Designing a minibinder for a bacterial glycosyltransferase family 9 protein

The target is a bacterial glycosyltransferase family 9 protein: MATKIDIKKGDKILISRSDKLGDLILALPFVETMKKRYPECDIDVLTSLYASPIIENNNHIRKIIRVQNDQLFKDNLYKKDLLQKLKKENYSVVVVLYPERYISRLFYKANIPIRIGTARRFNSVFYNHFIYHSRKENKKHEYQYNLDFLKLFLDGETVTQPNIYLRDKEIKNARRILKEANVSNDFILIHPGSGGSAESWPMVKFMELSEHLKSRNYEVVFSGSDSESEMIKKISAQMKFDIKSIAGETDLRTLGAVLSLANVVVANSTGPLHLAAALNTKVVGLYPSRKIMSPVRWGPIGDNHKVIMPSIKECQCPSDNCKCMEQISEESLCEEIIASFSGN

Starting binder: MSEEEKDDFEDFFLFLKKIYPNEPDEKLVKKLKNKKFFKKLRKKFKKVFKEEEEDEDDDYEKLKDENYDPEVAKLLKEFGKKLFKKLKEQ

Modelled complex:
């Protein structure tokens, strides 16, 4: 007979999700649900240093433990210091949503008495409570896989929307950046970066799309990293495009603020897509026709989003040399974006 | 022993402890101090440890290829039995 984990008033619960930005955002429904079901407990979150700003200003989270994943493999002093920090907190429970080996070992060495994780990985040696689920069938969203961990806890209200809590100063900073880029109040934002994904729509095609949208009298602005800023400048000069860009001008929270001000965000399946969706901005997302990257698992959460895929039903290309995304028609995409912009 | 080898040794000790919970710790440590056995485990699990972040499938399914070692496969089978028993009991 399965029993629920016994949680006492004042217990400290750690939730661990230390992979990519999108993965952290998709864990937020579980985090908020846990706080709502255990309002007299403290909820801390362990996550990557670079993604951690997105969960700041969140009243459901007491403390953020920020980790540098590359240091976990190489730096024994870093691991020792992190272990002592974990021991000092005296967590009653850790929920390991992403089964990273080195972090899981530290939870075990910290003597956290209840350690919950997947039964499907070698890392289960570090856990003493388990969830068994499989992503191979491609039937559930990633946020729903995170919610499966609720089986071990009290029943109650379930949050299904990730929530991001921006500050007024971040909104003001976003408006300043947009004004300096001569962007009007009503605009389409294109985020062409993939965050290292090999399966993205080419930068030149995003820029040609921008020219089509501008010919239809829509305001378009690009976002992205410093490296994407340099690429945009180079291609714009060569092709004589007139591109408005804020690439390289935002930190993560300011990027969120800019996304929240856009009428529509156009992006590949990346962290910024999920950030825009979590901020209730309409998203037009571009997805490869691959099961592991399927919009069933990775689609934007919410009702006012569109998913655009190549016409091919299942891609057979190597992931580092896939051209299937190029089948996405600029003309068809332009019409979908305009429809989304107008459907306010 | 390198720091990576020390980590592997400790993790394999926990793995064996889950399989043989009633064996004395010193017996399991002695088994892992056998250099041939320890290197065999490290070789078999190296891909699993390296690709853990990006792989959503069962680690145990990865170890069923043509090059699997019968001794390691037996250990994985016993570990799986213990794990599923614990899932059933919770």
């Amino acid at each position: 007979m399965a029993t629920k984990i016994d949680i006492k008033k004042g217990d400290k619960i750690l939730i661990s999700r230390s992979d990519k930005l999108g993965d952290l955002i998709l864990a937020l429904p579980f985090v908020e649900t846990m706080k709502k079901r255990y309002p007299e407990c403290d909820i801390d979150v362990l996550t990557s240093l670079y993604a951690s700003p997105i969960i700041e200003n969140n009243n459901h989270i007491r403390k953020i433990i920020r980790v540098q994943n590359d240091q976990l493999f190489k730096d024994n002093l870093y691991k020792k210091d992190l272990l002592q920090k974990l021991k000092k907190e005296n967590y009653s429970v850790v929920v390991v949503l992403y089964p990273e080996r080195y972090i899981s070992r530290l939870f075990y060495k910290a003597n956290i008495p209840i350690r919950i994780g997947t039964a499907r990985r070698f890392n289960s040696v570090f856990y003493n409570h388990f969830i068994y689920h499989s992503r191979k069938e491609n039937k559930k969203h990633e946020y729903q896989y995170n919610l499966d961990f609720l089986k071990l806890f009290l029943d109650g209200e379930t949050v299904t929307q990730p929530n991001i809590y921006l500050r007024d100063k971040e909104i003001k900073n976003a408006r300043r950046i947009l004004k300096e880029a001569n962007v009007s109040n009503d605009f389409i934002l294109i985020h062409p970066g993939s965050g290292g994904s090999a399966e993205s729509w080419p930068m030149v095609k995003f820029m040609e799309l921008s020219e089509h949208l501008k010919s239809r009298n829509y305001e378009v602005v690009f976002s992205g990293s410093d490296s994407e800023s340099e690429m945009i400048k180079k291609i714009s000069a060569q092709m004589k495009f007139d591109i408005k860009s804020i690439a390289g001008e935002t930190d993560l929270r300011t990027l969120g603020a800019v996304l929240s001000l856009a009428n529509v965000v156009v992006a590949n399946s990346t962290g910024p897509l999920h950030l825009a969706a979590a901020l209730n901005t309409k998203v037009v997302g571009l997805y490869p026709s691959r099961k592991i990257m399927s919009p069933v698992r990775w689609g934007p959460i919410g009702d006012n989003h569109k998913v655009i895929m190549p016409s091919i039903k299942e891609c057979q290309c190597p992931s580092d040399n896939c051209k299937c995304m190029e089948q996405i028609s600029e003309e068809s995409l332009c019409e979908e974006i305009i429809a989304s912009f107008s459907g306010n | 022993m390198s720091e990576e080898e020390k980590d592997d040794f400790e993790d394999f000790f926990l793995f064996l402890k889950k399989i043989y919970p009633n064996e004395p710790d010193e017996k399991l440590v002695k088994k892992l101090k056998n250099k041939k056995f320890f290197k065999k485990l490290r070789k078999k699990f190296k891909k699993v440890f390296k690709e853990e972040e990006e792989d959503e499938d069962d680690d145990y399914e990865k170890l069923k290829d043509e090059n699997y070692d019968p001794e390691v496969a037996k250990l994985l089978k016993e570990f799986g039995k213990k794990l599923f028993k614990k899932l059933k009991e919770q």

All structures and binding outcomes here are computed predictions, not measurements.

Q: The binder's loop residue E56 forms salt bridges with target R135 and R297. Does the swap E56P disrupt association?

A: No, predicted association is about the same, so the starting binder remains the current lead. Proline only grazes R135, which suggests that these salt bridges are dispensable.

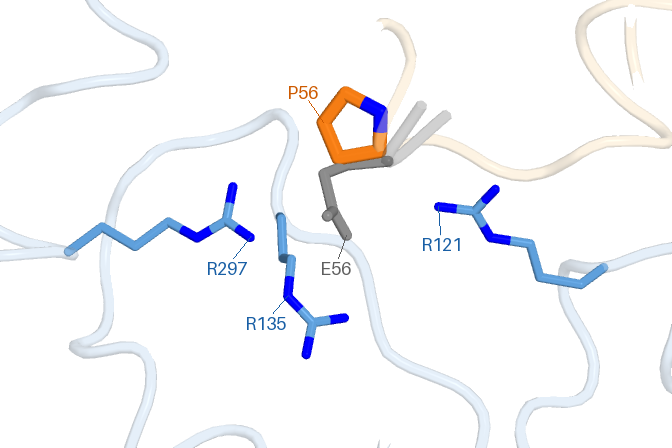
E56P is shown with the old side chain gray, the new one orange, and target R121, R135 and R297 blue. Throughout, dashed lines are the polar contacts of just the one model drawn; the description keeps to bonds found in a majority of the models.

Q: In binder helix 1, D7 pairs with target K79 and R105, and F15 rests on target F122 and V125. In the loop, D58 pairs with target R120. Should D7K/F15E/D58E bind worse than the current lead?

A: Yes, it is predicted to bind far worse, and no reliable pose emerges. Placing lysine beside positive residues and glutamate against a hydrophobic patch could both be costly, but neither swap is isolated.

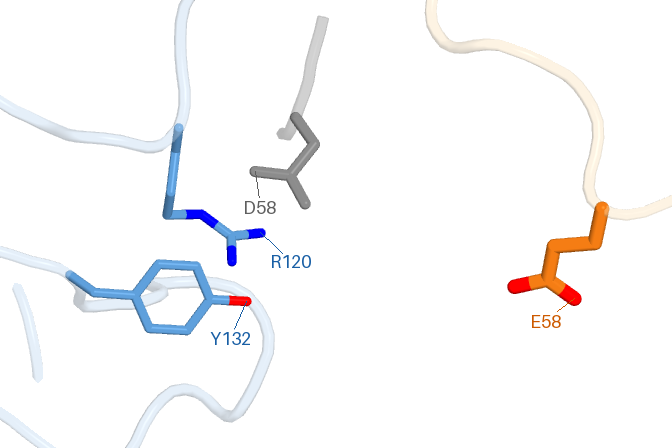
D58E is overlaid on the earlier pose, beside target R120 and Y132.

Q: Binder D8 and D11, in helix 1, both pair with target R101, and D11 also meets R105, F122 and F126. E53 in helix 3 brushes target Y98. Does D8Y/D11E/E53M affect binding?

A: It seems to: predicted binding weakens greatly. There is no trustworthy pose to inspect, though removing one acid and lengthening its neighbor may upset the pairing with the target's arginines.

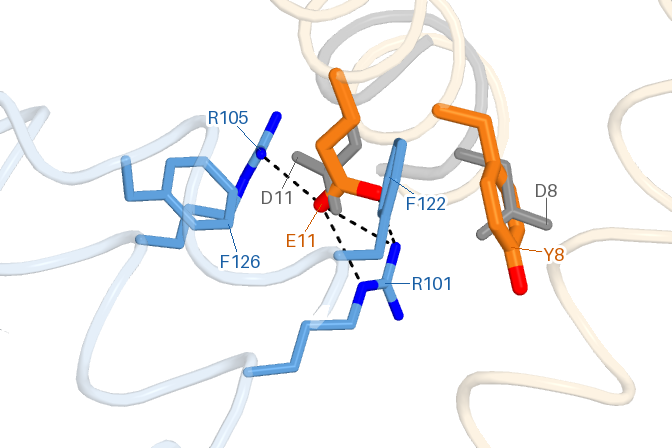
D8Y and D11E appear with target R101, R105, F122 and F126.

Q: Binder E52, in helix 3, lightly touches target R121 and N123. Is E52N favorable or unfavorable for binding?

A: Neither; it looks neutral in the prediction and is not kept. Asparagine only skims R121, so there was probably little to lose.

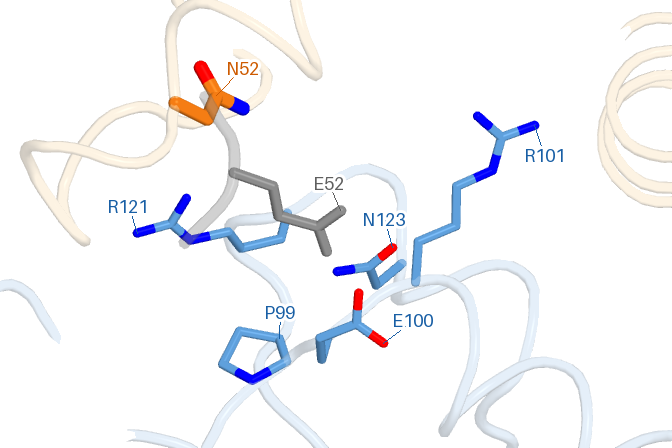
E52N appears with target P99, E100, R101, R121 and N123.

Q: Binder L83, in helix 4, lies against target A119, S124 and F130. Would binding be better or worse after L83M?

A: Neither, it is expected to be similar, and leucine stays. Methionine retains only the F130 contact, which may be enough for a hydrophobic residue here.

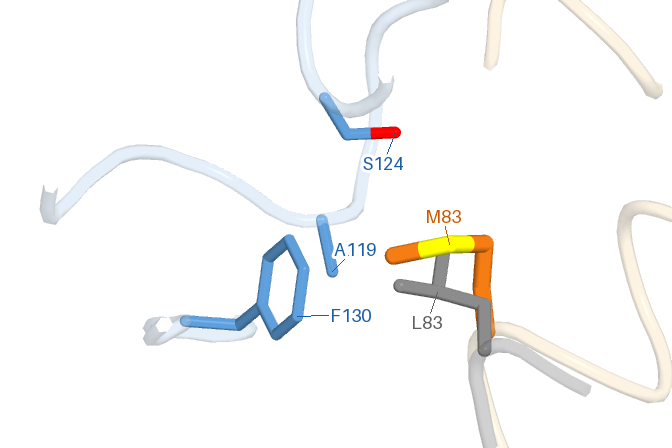
L83M appears with target A119, S124 and F130.

Q: Binder L14, in helix 1, nestles against target Y108, V125 and F126. Does L14I disrupt association?

A: No, modelled association is essentially unaffected, and the current lead stands. Isoleucine reaches the same residues, plausibly because it matches leucine in size and hydrophobicity.

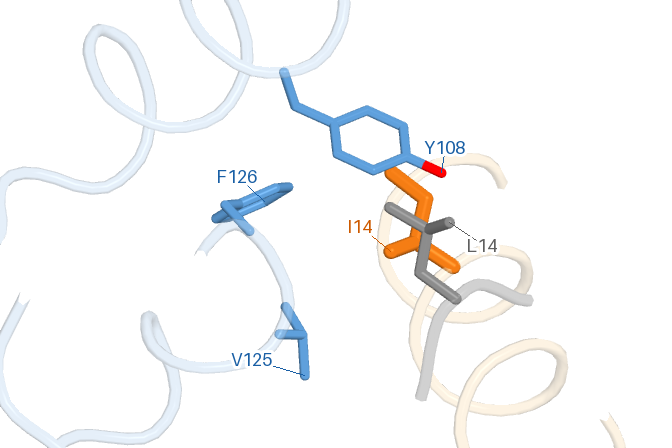
L14I appears with target Y108, V125 and F126.

Q: Binder F84, in helix 4, has no consistent contact with the target. Should the F84K design bind worse than the current lead?

A: No, it is predicted to bind better and becomes the current lead. Lysine makes no lasting contact either. Elsewhere, binder D57 and D59 gain interactions with target R120, while binder E56 lets go of target R297. The contacts at position 84 do not explain the gain.

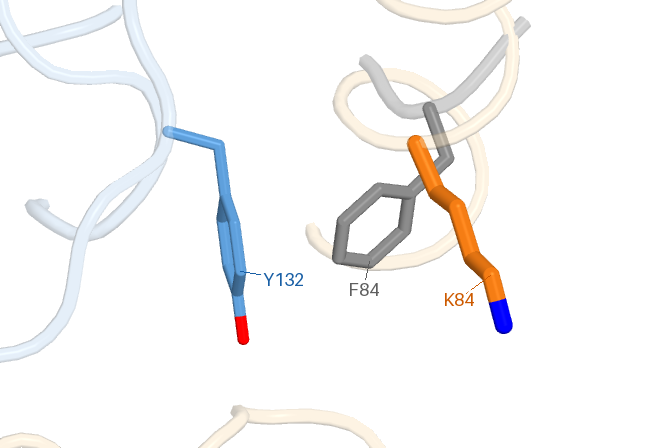
F84K appears with target Y132.

Q: In the current lead, binder E52 meets target R121 and the backbone of F122, while binder D58 pairs with target K136. Does E52D/D58P affect binding?

A: It seems to: computed binding weakens, and the design is dropped. D52 keeps the old contacts, but P58 loses the salt bridge and scarcely reaches target R120. Proline may constrain the loop awkwardly, although this design cannot separate the two swaps.

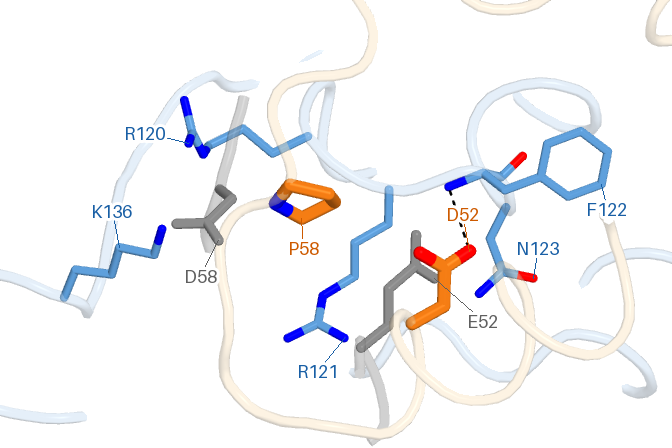
E52D and D58P appear with target R120, R121, F122, N123 and K136.

Q: Binder D58 pairs with target K136, and L87 in helix 4 covers target A119, F130 and Y132. Is D58M/L87A favorable or unfavorable?

A: Favorable, by prediction, and this becomes the current lead. M58 hydrogen-bonds to target R120 through its backbone, while binder D55 and D57 take up contacts with K136. The small A87 touches only F130. A rearranged loop may account for the gain, but neither swap can be credited alone.

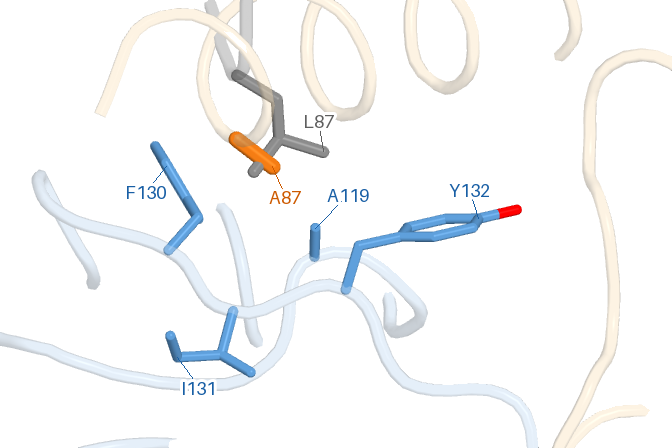
L87A appears with target A119, F130, I131 and Y132.

Q: Binder F49, in helix 3, leans on target R101 and F122. Would binding be better or worse after F49E?

A: Neither, predicted binding is similar, so F49 stays. Glutamate forms a salt bridge with R101, perhaps offsetting the lost packing against F122.

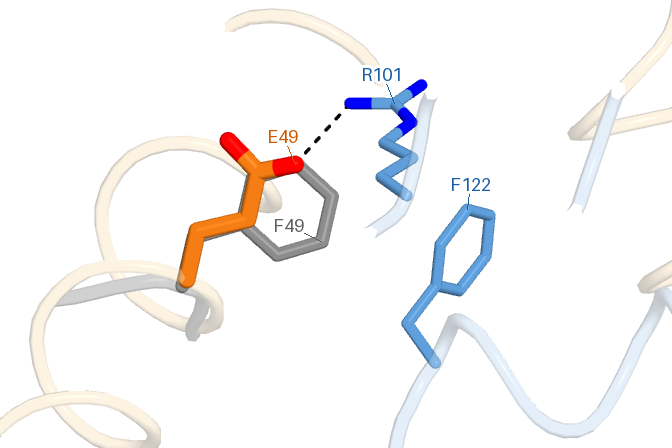
F49E appears with target R101 and F122.

Q: Binder E52 still lies against target R121 and hydrogen-bonds to the backbone of F122. Does E52D alone disrupt association?

A: No, computed association hardly changes, and the swap is not kept. Aspartate adds contacts with target F122 and N123, while the binder's loop trades some interactions for others. This points to proline as the likelier problem in E52D/D58P, though the current lead has changed since then.

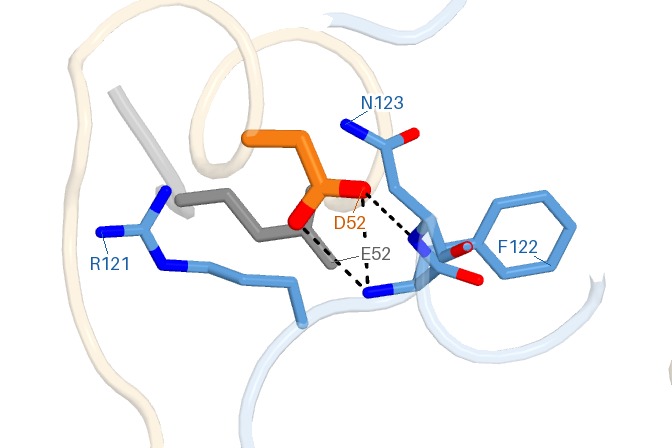
E52D appears with target R121, F122 and N123, with the old binder overlaid on the new pose.

Q: Binder F45, in helix 3, touches target F122. The backbone of binder M58 bonds to target R120, and binder L83 meets target A119, S124 and F130. Should F45V/M58F/L83M bind worse than the current lead?

A: No, it is expected to bind better, and all three swaps carry forward. Each new residue keeps its predecessor's partners, so the contacts leave the improvement unexplained. L83M alone looked neutral in an earlier background.

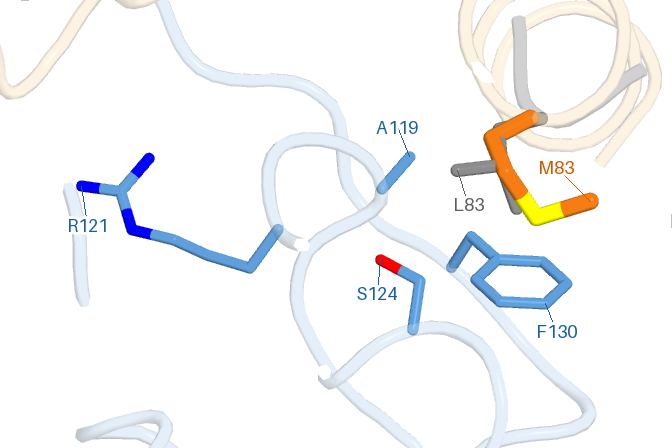
L83M appears with target A119, R121, S124 and F130.

Q: Binder D7 now pairs with target R105 and K109, and binder F49 rests on target R101 and F122. Loop residue D65 has no regular target partner. Does D7E/F49L/D65A affect binding?

A: It doesn't appear to in the prediction, and the current lead holds. E7 pairs with target K79 and R105, L49 keeps the partners of F49, and A65 remains unengaged. Preserving charge at 7 and hydrophobicity at 49 probably makes these swaps easy to accommodate.

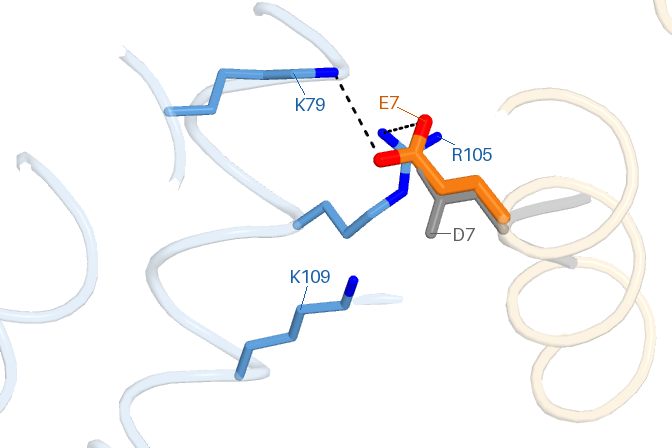
D7E appears with target K79, R105 and K109.

Q: Binder L14 sits against target Y108, V125 and F126. In the binder's loop, E56 bonds to target R121 and R297, and Y60 meets target R121 and the backbone of F122. Is L14V/E56W/Y60L favorable or unfavorable?

A: Strongly unfavorable, as modelled, and the design is dropped. V14 hardly reaches Y108 and V125, and W56 loses the R297 salt bridge, while L60 stays in contact with target R120, R121 and F122. Since E56P and L14I were tolerated earlier, the shorter valine is a reasonable suspect, but the bulky tryptophan or the loss of tyrosine could also matter.

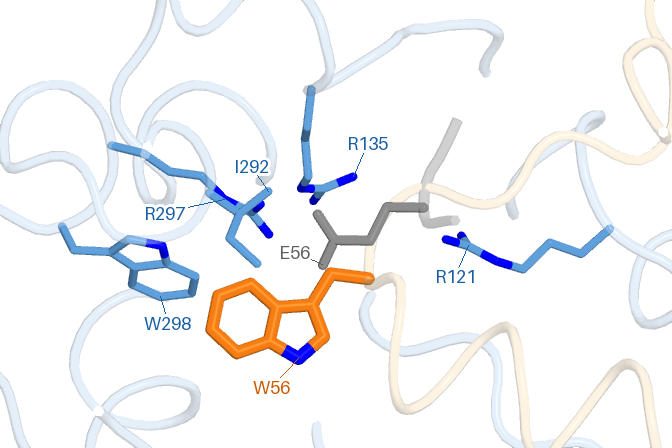
E56W appears with target R121, R135, I292, R297 and W298.

Q: Binder K84 now lies against target Y132. Would binding be better or worse after the reversal K84F?

A: Neither, it is predicted to be similar, and lysine stays. Phenylalanine also touches Y132, so the earlier advantage of lysine may depend on the rest of the sequence.

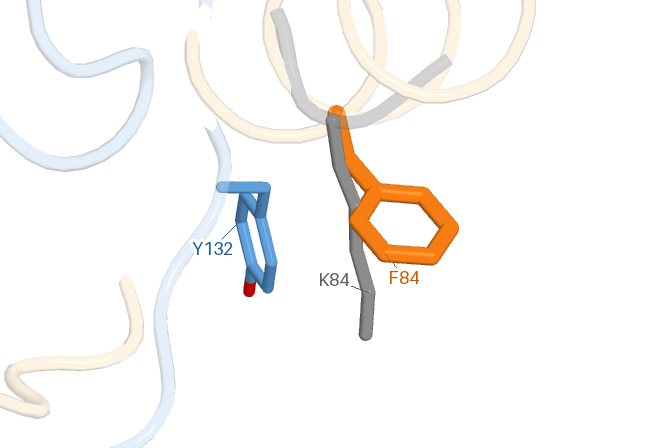
K84F appears with target Y132.

The best design overall carries F45V/D58F/L83M/F84K/L87A and is predicted to bind far better than the start: MSEEEKDDFEDFFLFLKKIYPNEPDEKLVKKLKNKKFFKKLRKKVKKVFKEEEEDEDFDYEKLKDENYDPEVAKLLKEFGKKMKKKAKEQ

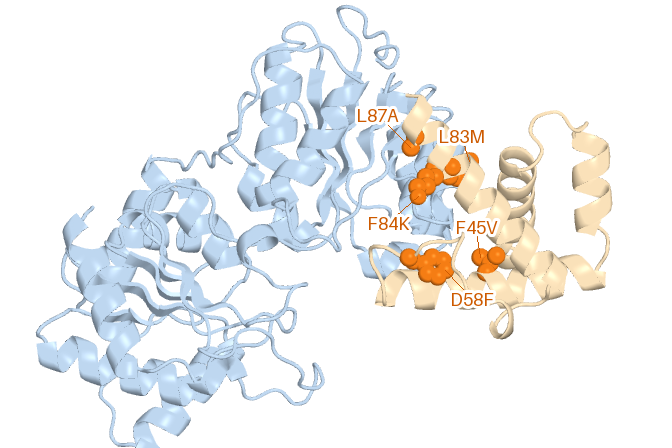
The final complex shows the target in pale blue, the binder in pale orange, and side chains that differ from the start as orange spheres.

The predictions favor a binder that covers the target's hydrophobic residues and offers acids to the positive charges nearby. In helix 1, acidic residues at 7, 8 and 11 meet target R101, R105 and K109, while leucine or isoleucine at 14 reaches target Y108, V125 and F126. Binder F12, F15, V45, F49 and F79 surround target F122, with leucine or glutamate also tolerated at 49. In helix 4, leucine or methionine at 83 suits target F130, alanine suffices at 87, and lysine at 84 does at least as well as phenylalanine.

In the binder's loop, D57 engages target R120 and S134 through K136, and Y60 meets target R121 and F122. Binder position 58 bonds through its backbone with either methionine or phenylalanine.

The predictions argue against proline at 58 and against combinations that disturb the acids of helix 1, put a charge at 15, or shorten 14 while changing 56 and 60. Each of these cautions comes from swaps made together, so the blame on any single position remains an inference.